The target was a DUF4440 domain-containing protein from Hyellaceae: MKISDEDFNELKDLEEKLWKAETRFDKNWMNKVLSSDFFEIGRSGKTYTREMTICCEPSEIPADLPLSNFKVSLIREDIAQVTYISSVNYQDGLEKGLRSSLWSKQSGEWKLEFHQGTPLYSAE

The starting nanobody, numbered sequentially, was: QVQLVESGGGLVRTGGSLRLSCAASGSFFRNSDMKWYRQAPGLQREWIATIEDEDNPNYASSVEGRFTGSRENEETVYLYLNNLEPEDTAVYYCEVEYGDYGVSYWGQGTQVTVSS

The predicted pose of the binder on its target:
Amino acid sequence: MKISDEDFNELKDLEEKLWKAETRFDKNWMNKVLSSDFFEIGRSGKTYTREMTICCEPSEIPADLPLSNFKVSLIREDIAQVTYISSVNYQDGLEKGLRSSLWSKQSGEWKLEFHQGTPLYSAE
Amino acid sequence: QVQLVESGGGLVRTGGSLRLSCAASGSFFRNSDMKWYRQAPGLQREWIATIEDEDNPNYASSVEGRFTGSRENEETVYLYLNNLEPEDTAVYYCEVEYGDYGVSYWGQGTQVTVSS
């Protein structure tokens, strides 16, 4: 299945907005983007519910944008798997992670169903 | 609503001991791993300990055997600093990651000063 350029660009924009403080901590925007059954597995291995993700206090998000190695695979016409590499400039150094997100198109709108981050350990 | 507060820093002589504490507040910090960092003047912030919600603390090699971390409860951890040396002089911070997307919370830090 081939994703349209429009859907690819929309999914990329939505995913990148999750890495920006101004949208990530906008509760109205998050409530629109997250599906009702959303949950995530953090890079630590802990799970977070939709409410936990939406209601967290604002912080800096020192991530590099645009997201690198951004790929979209249509599993079905209305189900997209998104993968990319994140780069976050934490106080103790740069951390890269492998990311996987599952999006579904509901009533013409993409909704985030699931996100998981897996840290990349240093090869050096 | 979410706050991390370190305390217990101060001035101590070489060979002395201190107990640092970190208290996290907020409805979503239960079972979170809490980490200790320190930053000496002119240096980058350095990870020194991770205190998990189970009994598996991890330490940087620079402090292993001298520093001991413990969890009081799901929202409070301690770091016992023993056999302190002038090189341990730093601001000590606690940190918690929350969710994903690079969200993390830091306390204001507590100063530890070790005099000769």

None of these binders was made or assayed, so every structure and binding effect is a computed prediction.

## Variant 1

F28Y/N31G/D33I/V103I left predicted affinity about where it started. In the binder's CDR3 loop, Ile103 reached target Arg24 and Ile61, where valine had met only Phe25. In CDR1, Tyr28 added contact with target Lys46, but that lysine lost its salt bridges to binder Asp33 and Asp53. Extra packing may have offset the lost charge pairing. The starting design remained the reference.

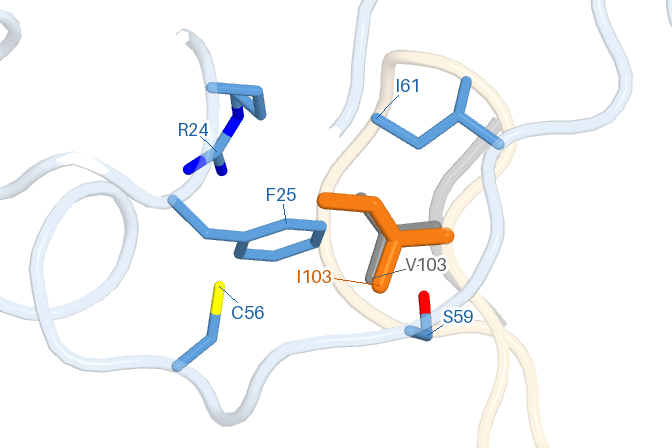
V103I beside target Arg24, Phe25 and Ile61, with the old side chain gray, the new one orange and target residues blue. Dashes in these pictures mark polar contacts in a single prediction; the text goes by what most predictions agree on, which may be fewer bonds.

## Variant 2

S104D, in CDR3, made no appreciable difference to predicted binding. Serine had only grazed target Ser59 and Tyr90, whereas aspartate rested against Tyr90. An aromatic face offers a carboxylate little, which may explain why the closer contact brought no benefit.

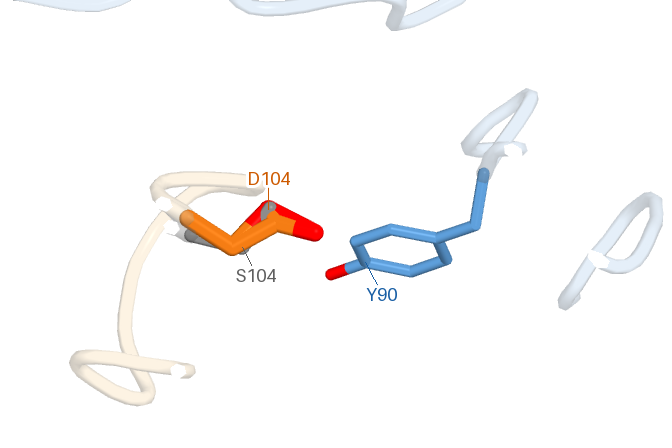
S104D next to target Tyr90.

## Variant 3

N31Q/Y98F/G99A/Y101F was expected neither to help nor to hurt. Without their hydroxyls, binder residues 98 and 101 lost hydrogen bonds to the target's Met52 backbone and His115, although both rings stayed packed. Ala99 lost a backbone bond to target Tyr48, while Gln31 gained one to target Lys46. Retained packing and the new bond may have cushioned the losses.

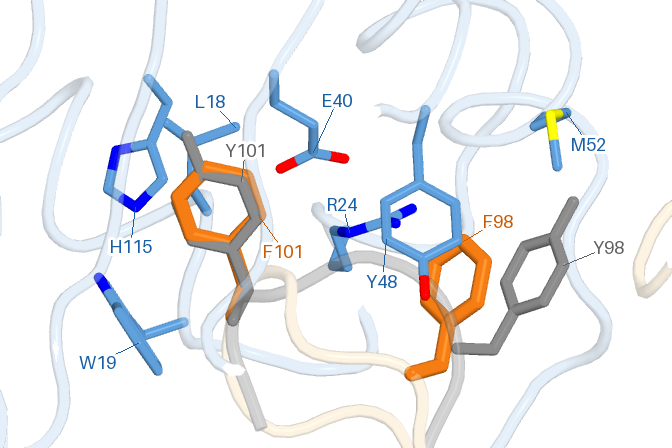
Y101F and Y98F among target Leu18, Trp19, Tyr48, Met52 and His115.

## Variant 4

Y98L/Y101R/G102P/Y105I brought a large predicted loss. Three CDR3 tyrosines that had both packed and hydrogen-bonded against the target disappeared together, and proline restricted a flexible glycine position. The complex could not be modelled reliably, so the damage could not be traced to one substitution.

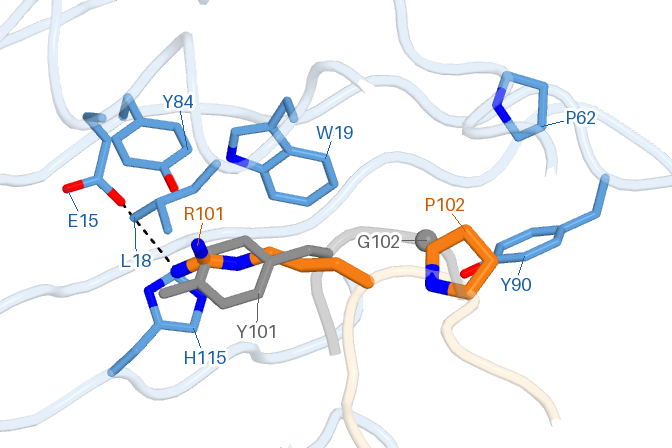
Y101R and G102P with target Glu15, Trp19, Pro62 and Tyr90.

## Variant 5

R30S/E97R was predicted to boost binding and became the reference. Binder Glu97 had paired with target Arg43 but lay near the acidic Glu95. Arginine reversed that arrangement, accepting a like charge nearby while forming salt bridges to target Asp92 and Glu95 and lying against Tyr90. Binder Lys35 also paired with Asp92. Since Ser30 only brushed the target, the charge reversal seemed the likelier cause, though it was not tested alone.

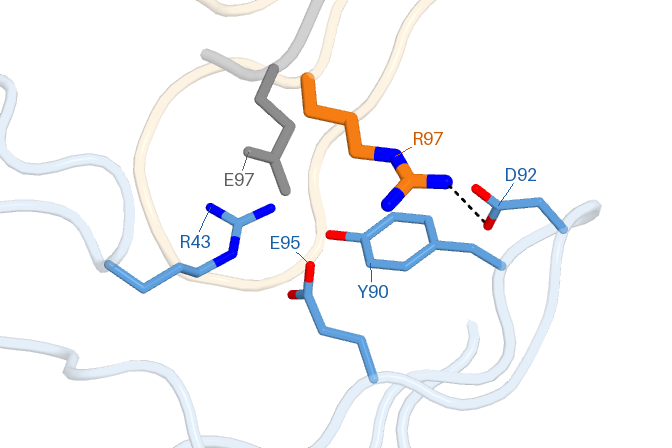
E97R among target Arg43, Tyr90, Asp92 and Glu95.

## Variant 6

With D100S/Y101R, predicted affinity increased, and both substitutions were carried forward. Binder Asp100 had formed salt bridges to target Arg43 and Arg99, but sat close to Glu40. Serine gave up those bridges and replaced the likely repulsion with a hydrogen bond.

Binder Arg101 kept tyrosine's contacts with target Leu18, Trp19 and His115, adding a salt bridge to Glu15 and a hydrogen bond to Tyr84. Its long hydrocarbon stem and charged tip apparently suited this mixed site, suggesting that variant 4 had suffered from the accompanying changes.

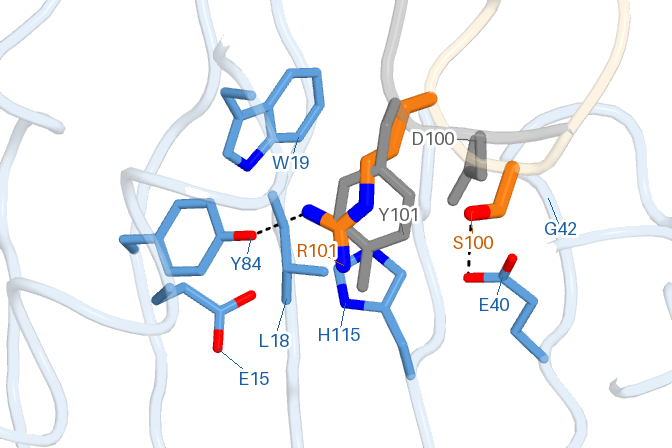
Y101R and D100S with target Glu15, Trp19, Glu40, Tyr84 and His115.

## Variant 7

R97Y/G102R was expected to hurt badly. Tyrosine could not reproduce the salt bridges from binder Arg97 to target Asp92 and Glu95, and arginine added bulk where the Gly102 backbone had bonded to target Tyr90. Either might have mattered, but no dependable binding geometry emerged.

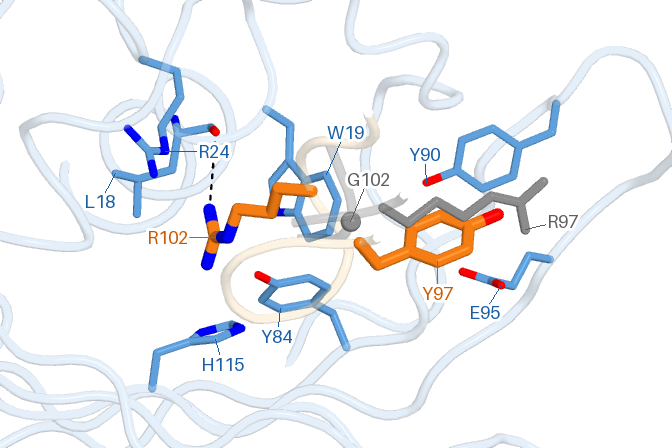
G102R and R97Y with target Trp19, Arg24, Tyr90 and Glu95.

## Variant 8

Predicted affinity decreased sharply with G99P/R101Y. Restoring tyrosine at binder position 101 preserved packing but surrendered the links to target Glu15 and Tyr84. Pro99 lay against target Gly42 and Tyr48, its backbone bond shifting from Tyr48 to Arg99. Binder Ser100 and Gly102 both lost backbone bonds, suggesting a disturbance along the loop.

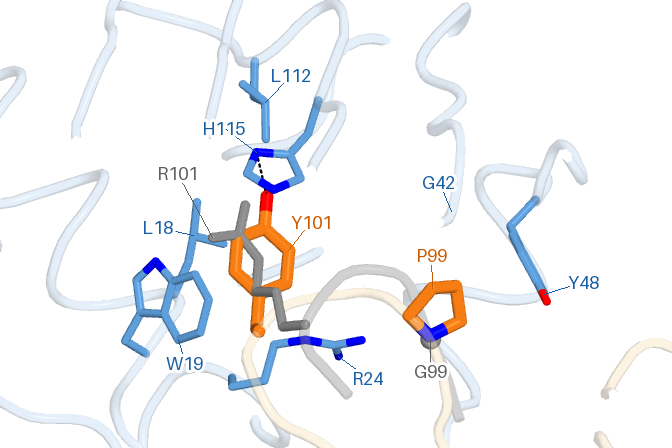
R101Y and G99P near target Leu18, Trp19, Gly42, Tyr48 and His115.

## Variant 9

S100Y/G102Y was predicted to diminish binding severely. In the reference, these small CDR3 residues hydrogen-bonded to target Glu40, Arg99 and Tyr90. Two aromatic rings may have prevented such a close approach, although the model was too uncertain to show new contacts.

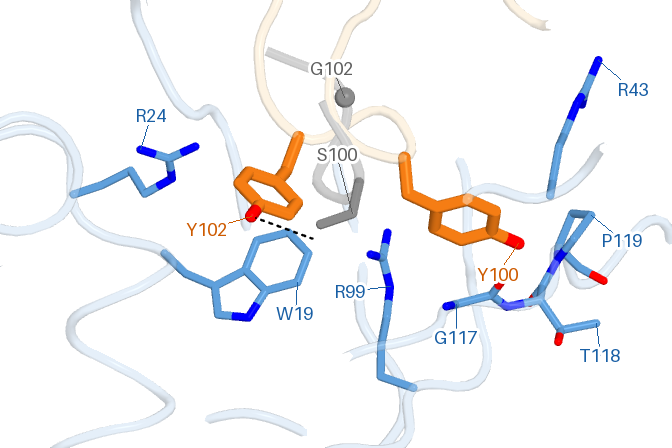
S100Y and G102Y with target Trp19, Arg24, Arg43 and Arg99.

## Variant 10

R101L/Y105P produced a heavy predicted loss, with no trustworthy placement of the binder. Leucine lacked the polar tip through which Arg101 had engaged target Glu15, Tyr84 and His115. Proline removed the Tyr105 side chain, which had rested on target Glu57 and Ser59 and bonded to the Glu57 backbone.

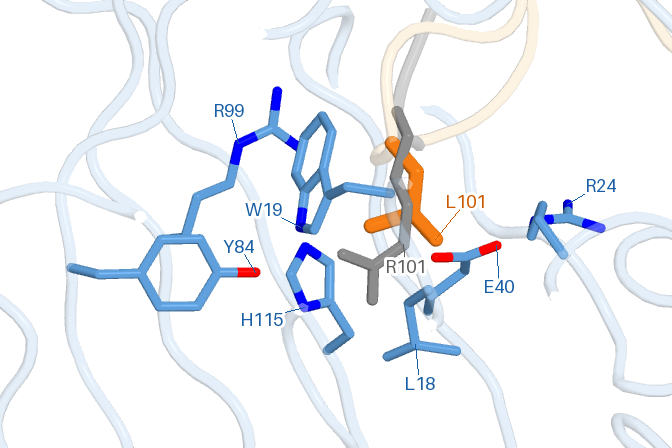
R101L amid target Leu18, Trp19, Tyr84 and His115.

## Variant 11

F28T/S32N/M34R/V103I gave a predicted gain, and all four substitutions entered the reference. Binder positions 28 and 34 had no lasting target contact before or after, and Asn32 merely skimmed target Lys46 and Tyr48. Ile103 kept valine's contact with target Phe25 but lost that with Ser59. These contacts did not explain the improvement.

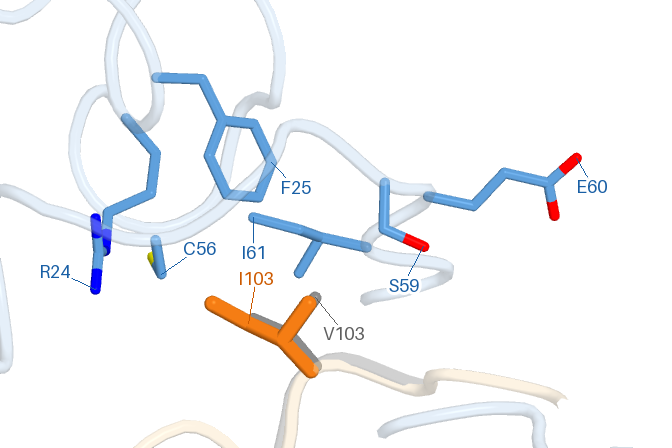
V103I beside target Phe25, Ser59 and Ile61.

## Variant 12

R97V/Y98W was expected to hurt. Val97 still touched target Tyr90, but the salt bridges to Asp92 and Glu95 were gone. Trp98 added packing against target Met52 while losing tyrosine's hydrogen bond to that residue's backbone. Nonpolar contact seemed a poor exchange for these polar interactions.

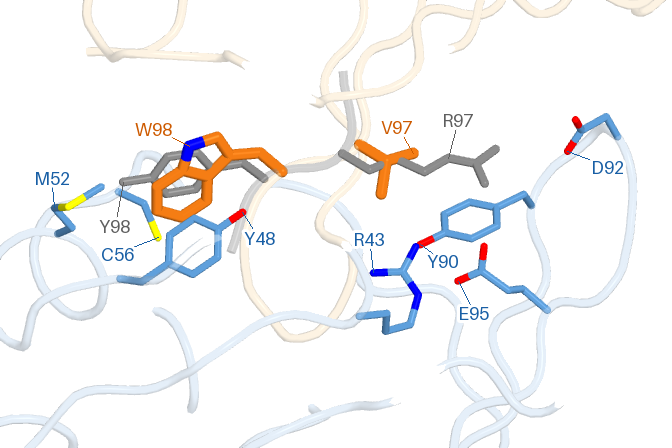
Y98W and R97V with target Tyr48, Met52, Tyr90, Asp92 and Glu95.

## Variant 13

With G99S/Y105F, predicted affinity decreased. Ser99 retained the backbone bond to target Tyr48. Phe105 stayed against target Glu57 and Ser59 but, lacking a hydroxyl, could not bond to the Glu57 backbone. Binder Gly102 also lost its bond to target Tyr90. New contacts elsewhere, including a salt bridge from binder Arg101 to target Glu40, apparently did not compensate.

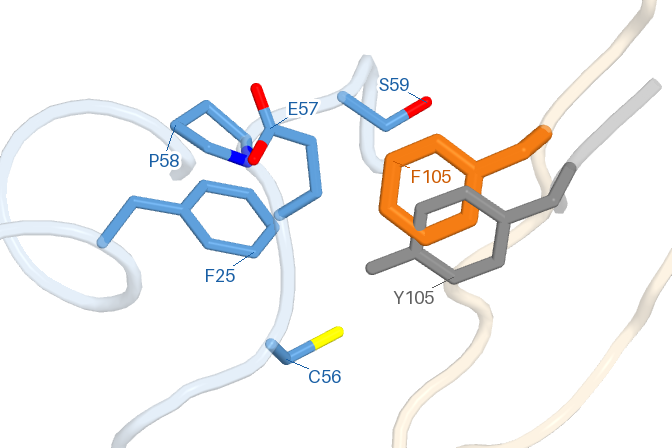
Y105F alongside target Cys56, Glu57 and Ser59.

## Variant 14

R97F/S104N was predicted to diminish binding. Phe97 lay against target Arg43 and Tyr90 but could not pair with Asp92 or Glu95, and Asn104 lost serine's backbone bond to target Ser59. Together with variants 7 and 12, this pointed to the value of a positive charge at binder position 97, although each case included a second substitution.

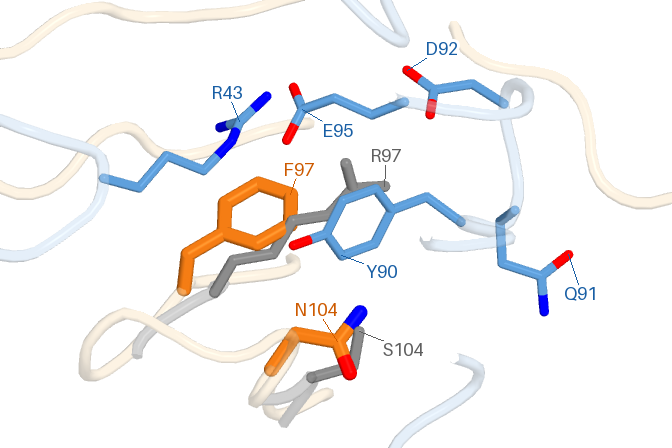
R97F and S104N with target Arg43, Tyr90, Asp92 and Glu95.

## Variant 15

D55G, in CDR2, was expected to help and joined the reference. Neither aspartate nor glycine made persistent contact with the target, so the interface offered no explanation. Removing a negative charge or freeing the loop's backbone might have contributed.

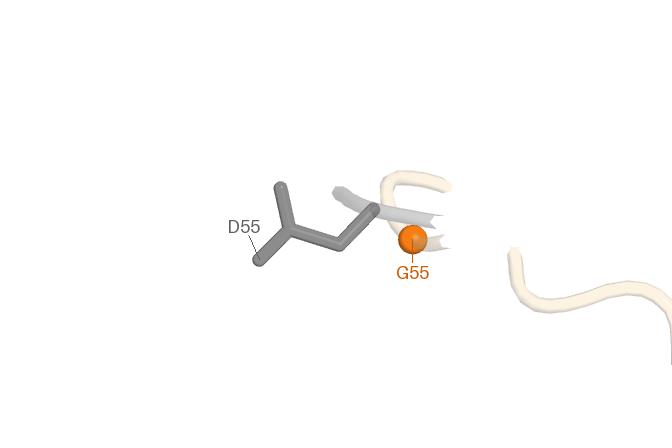
D55G, with no target residue near enough to be drawn.

## Variant 16

N32S/G102L led to a large predicted loss. Binder residue 32 remained at the fringe of the interface, while Leu102 kept the backbone bond to target Tyr90 and added contact with Arg43 and Glu95. The contacts alone did not account for the loss. As in earlier replacements of Gly102, the loop may have needed glycine's small size or unusual backbone freedom.

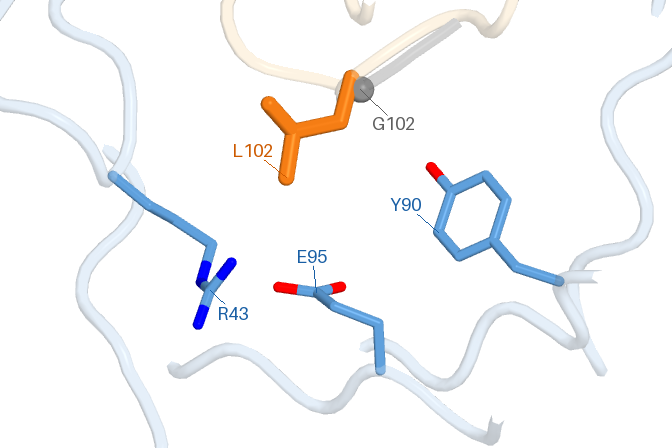
G102L near target Arg43, Tyr90 and Glu95.

## Variant 17

N32L/S104V increased predicted affinity and became the reference. Leu32 settled against target Lys46, where asparagine had hardly reached the target. Val104 kept the backbone bond to target Ser59, added a backbone-to-backbone bond with Glu60, and nestled against Pro62 and Tyr90, although binder Gly102 lost its bond to Tyr90.

Valine is nonpolar and favors an extended backbone, which may have suited this spot better than serine, aspartate or asparagine. Its contribution could not be separated from that of Leu32.

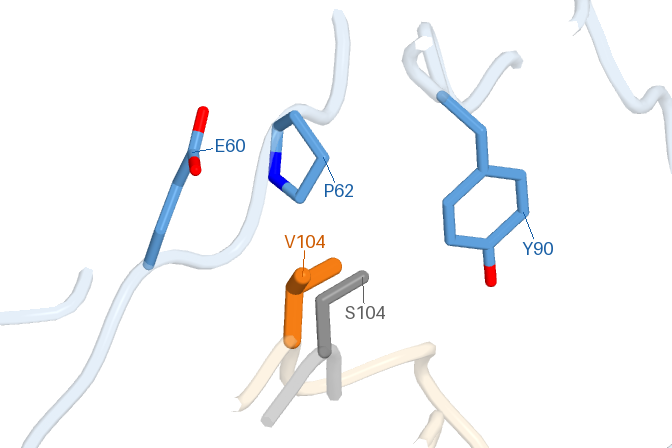
S104V beside target Glu60, Pro62 and Tyr90.

## Variant 18

R101N/G102F was predicted to diminish binding greatly. The shorter Asn101 still reached target Leu18 and Trp19 but lost arginine's links to Glu15, Tyr84 and His115. Phe102 packed against target Arg43, Val88 and Tyr90, where glycine had made only glancing contacts. Once again, added packing at this position came with a worse prediction.

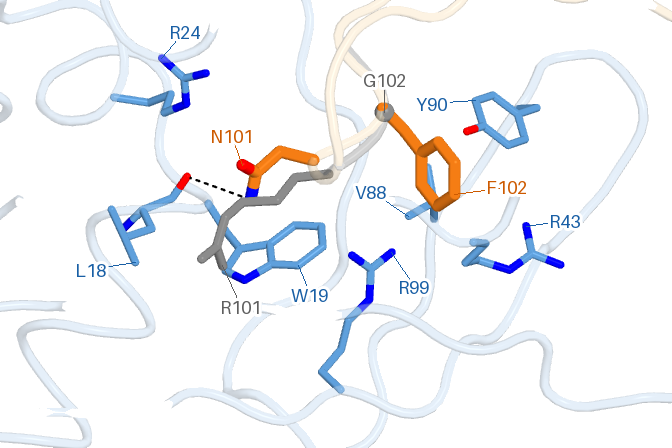
R101N and G102F among target Leu18, Trp19, Arg43, Val88 and Tyr90.

## Variant 19

For G99E/S100Y, predicted affinity decreased steeply. Glu99 made new hydrogen bonds around target Arg43 and Ser44, but Tyr100 lost serine's bond to target Glu40 and the backbone bonds to Arg43 and Arg99. Binder Leu32 left target Lys46, and binder Tyr98 lost its bond to target Met52, suggesting that the larger residues had displaced their surroundings.

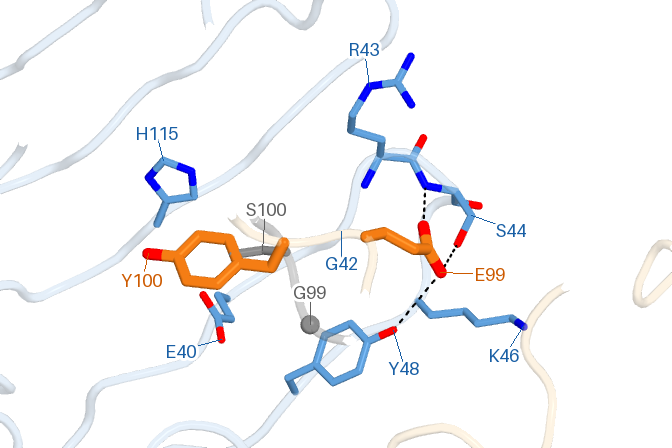
S100Y and G99E with target Glu40, Arg43, Ser44, Tyr48 and His115.

## What the predictions favored

The best design was variant 17, a large predicted gain over the start, with a confidently modelled interface. It carried F28T/R30S/S32L/M34R/D55G/E97R/D100S/Y101R/V103I/S104V.

Its sequence was: QVQLVESGGGLVRTGGSLRLSCAASGSTFSNLDRKWYRQAPGLQREWIATIEDEGNPNYASSVEGRFTGSRENEETVYLYLNNLEPEDTAVYYCEVRYGSRGIVYWGQGTQVTVSS

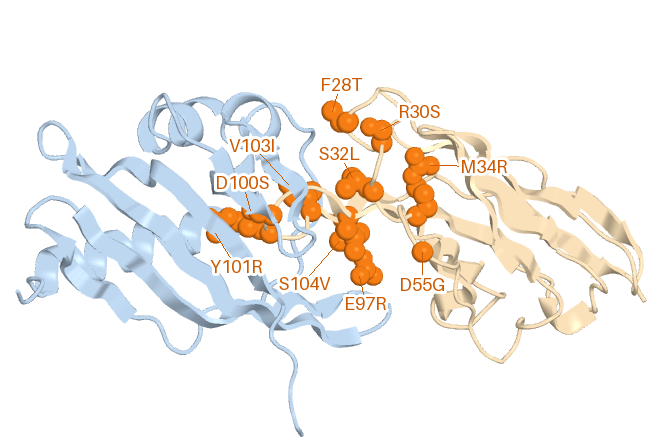
The whole final complex, with the target pale blue, the binder pale orange and side chains that differ from the start as orange spheres.

The predictions favored an interface carried by CDR3, with two arginines facing target acids. Binder Arg97 lay on target Tyr90 and paired with Asp92, while Arg101 crossed target Leu18, Trp19 and His115 to reach Glu15. Tyrosines at binder positions 98 and 105 combined packing with hydrogen bonds to the target backbone. Branched nonpolar residues suited 103, against target Phe25 and Ile61, and 104, against target Pro62 and Tyr90. Outside that loop, binder Leu32 met target Lys46, and binder Lys35, Tyr37, Trp47 and Trp106 gathered around target Gln91 and Asp92.

Between the anchors, the models preferred small binder residues: Gly99, Ser100 and Gly102. Every variant that replaced Gly102 brought a large predicted loss, though none changed it alone. The changes to avoid, on these predictions, were bulk or proline at those small positions and the exchange of either arginine for a neutral residue, even when the replacement offered more packing.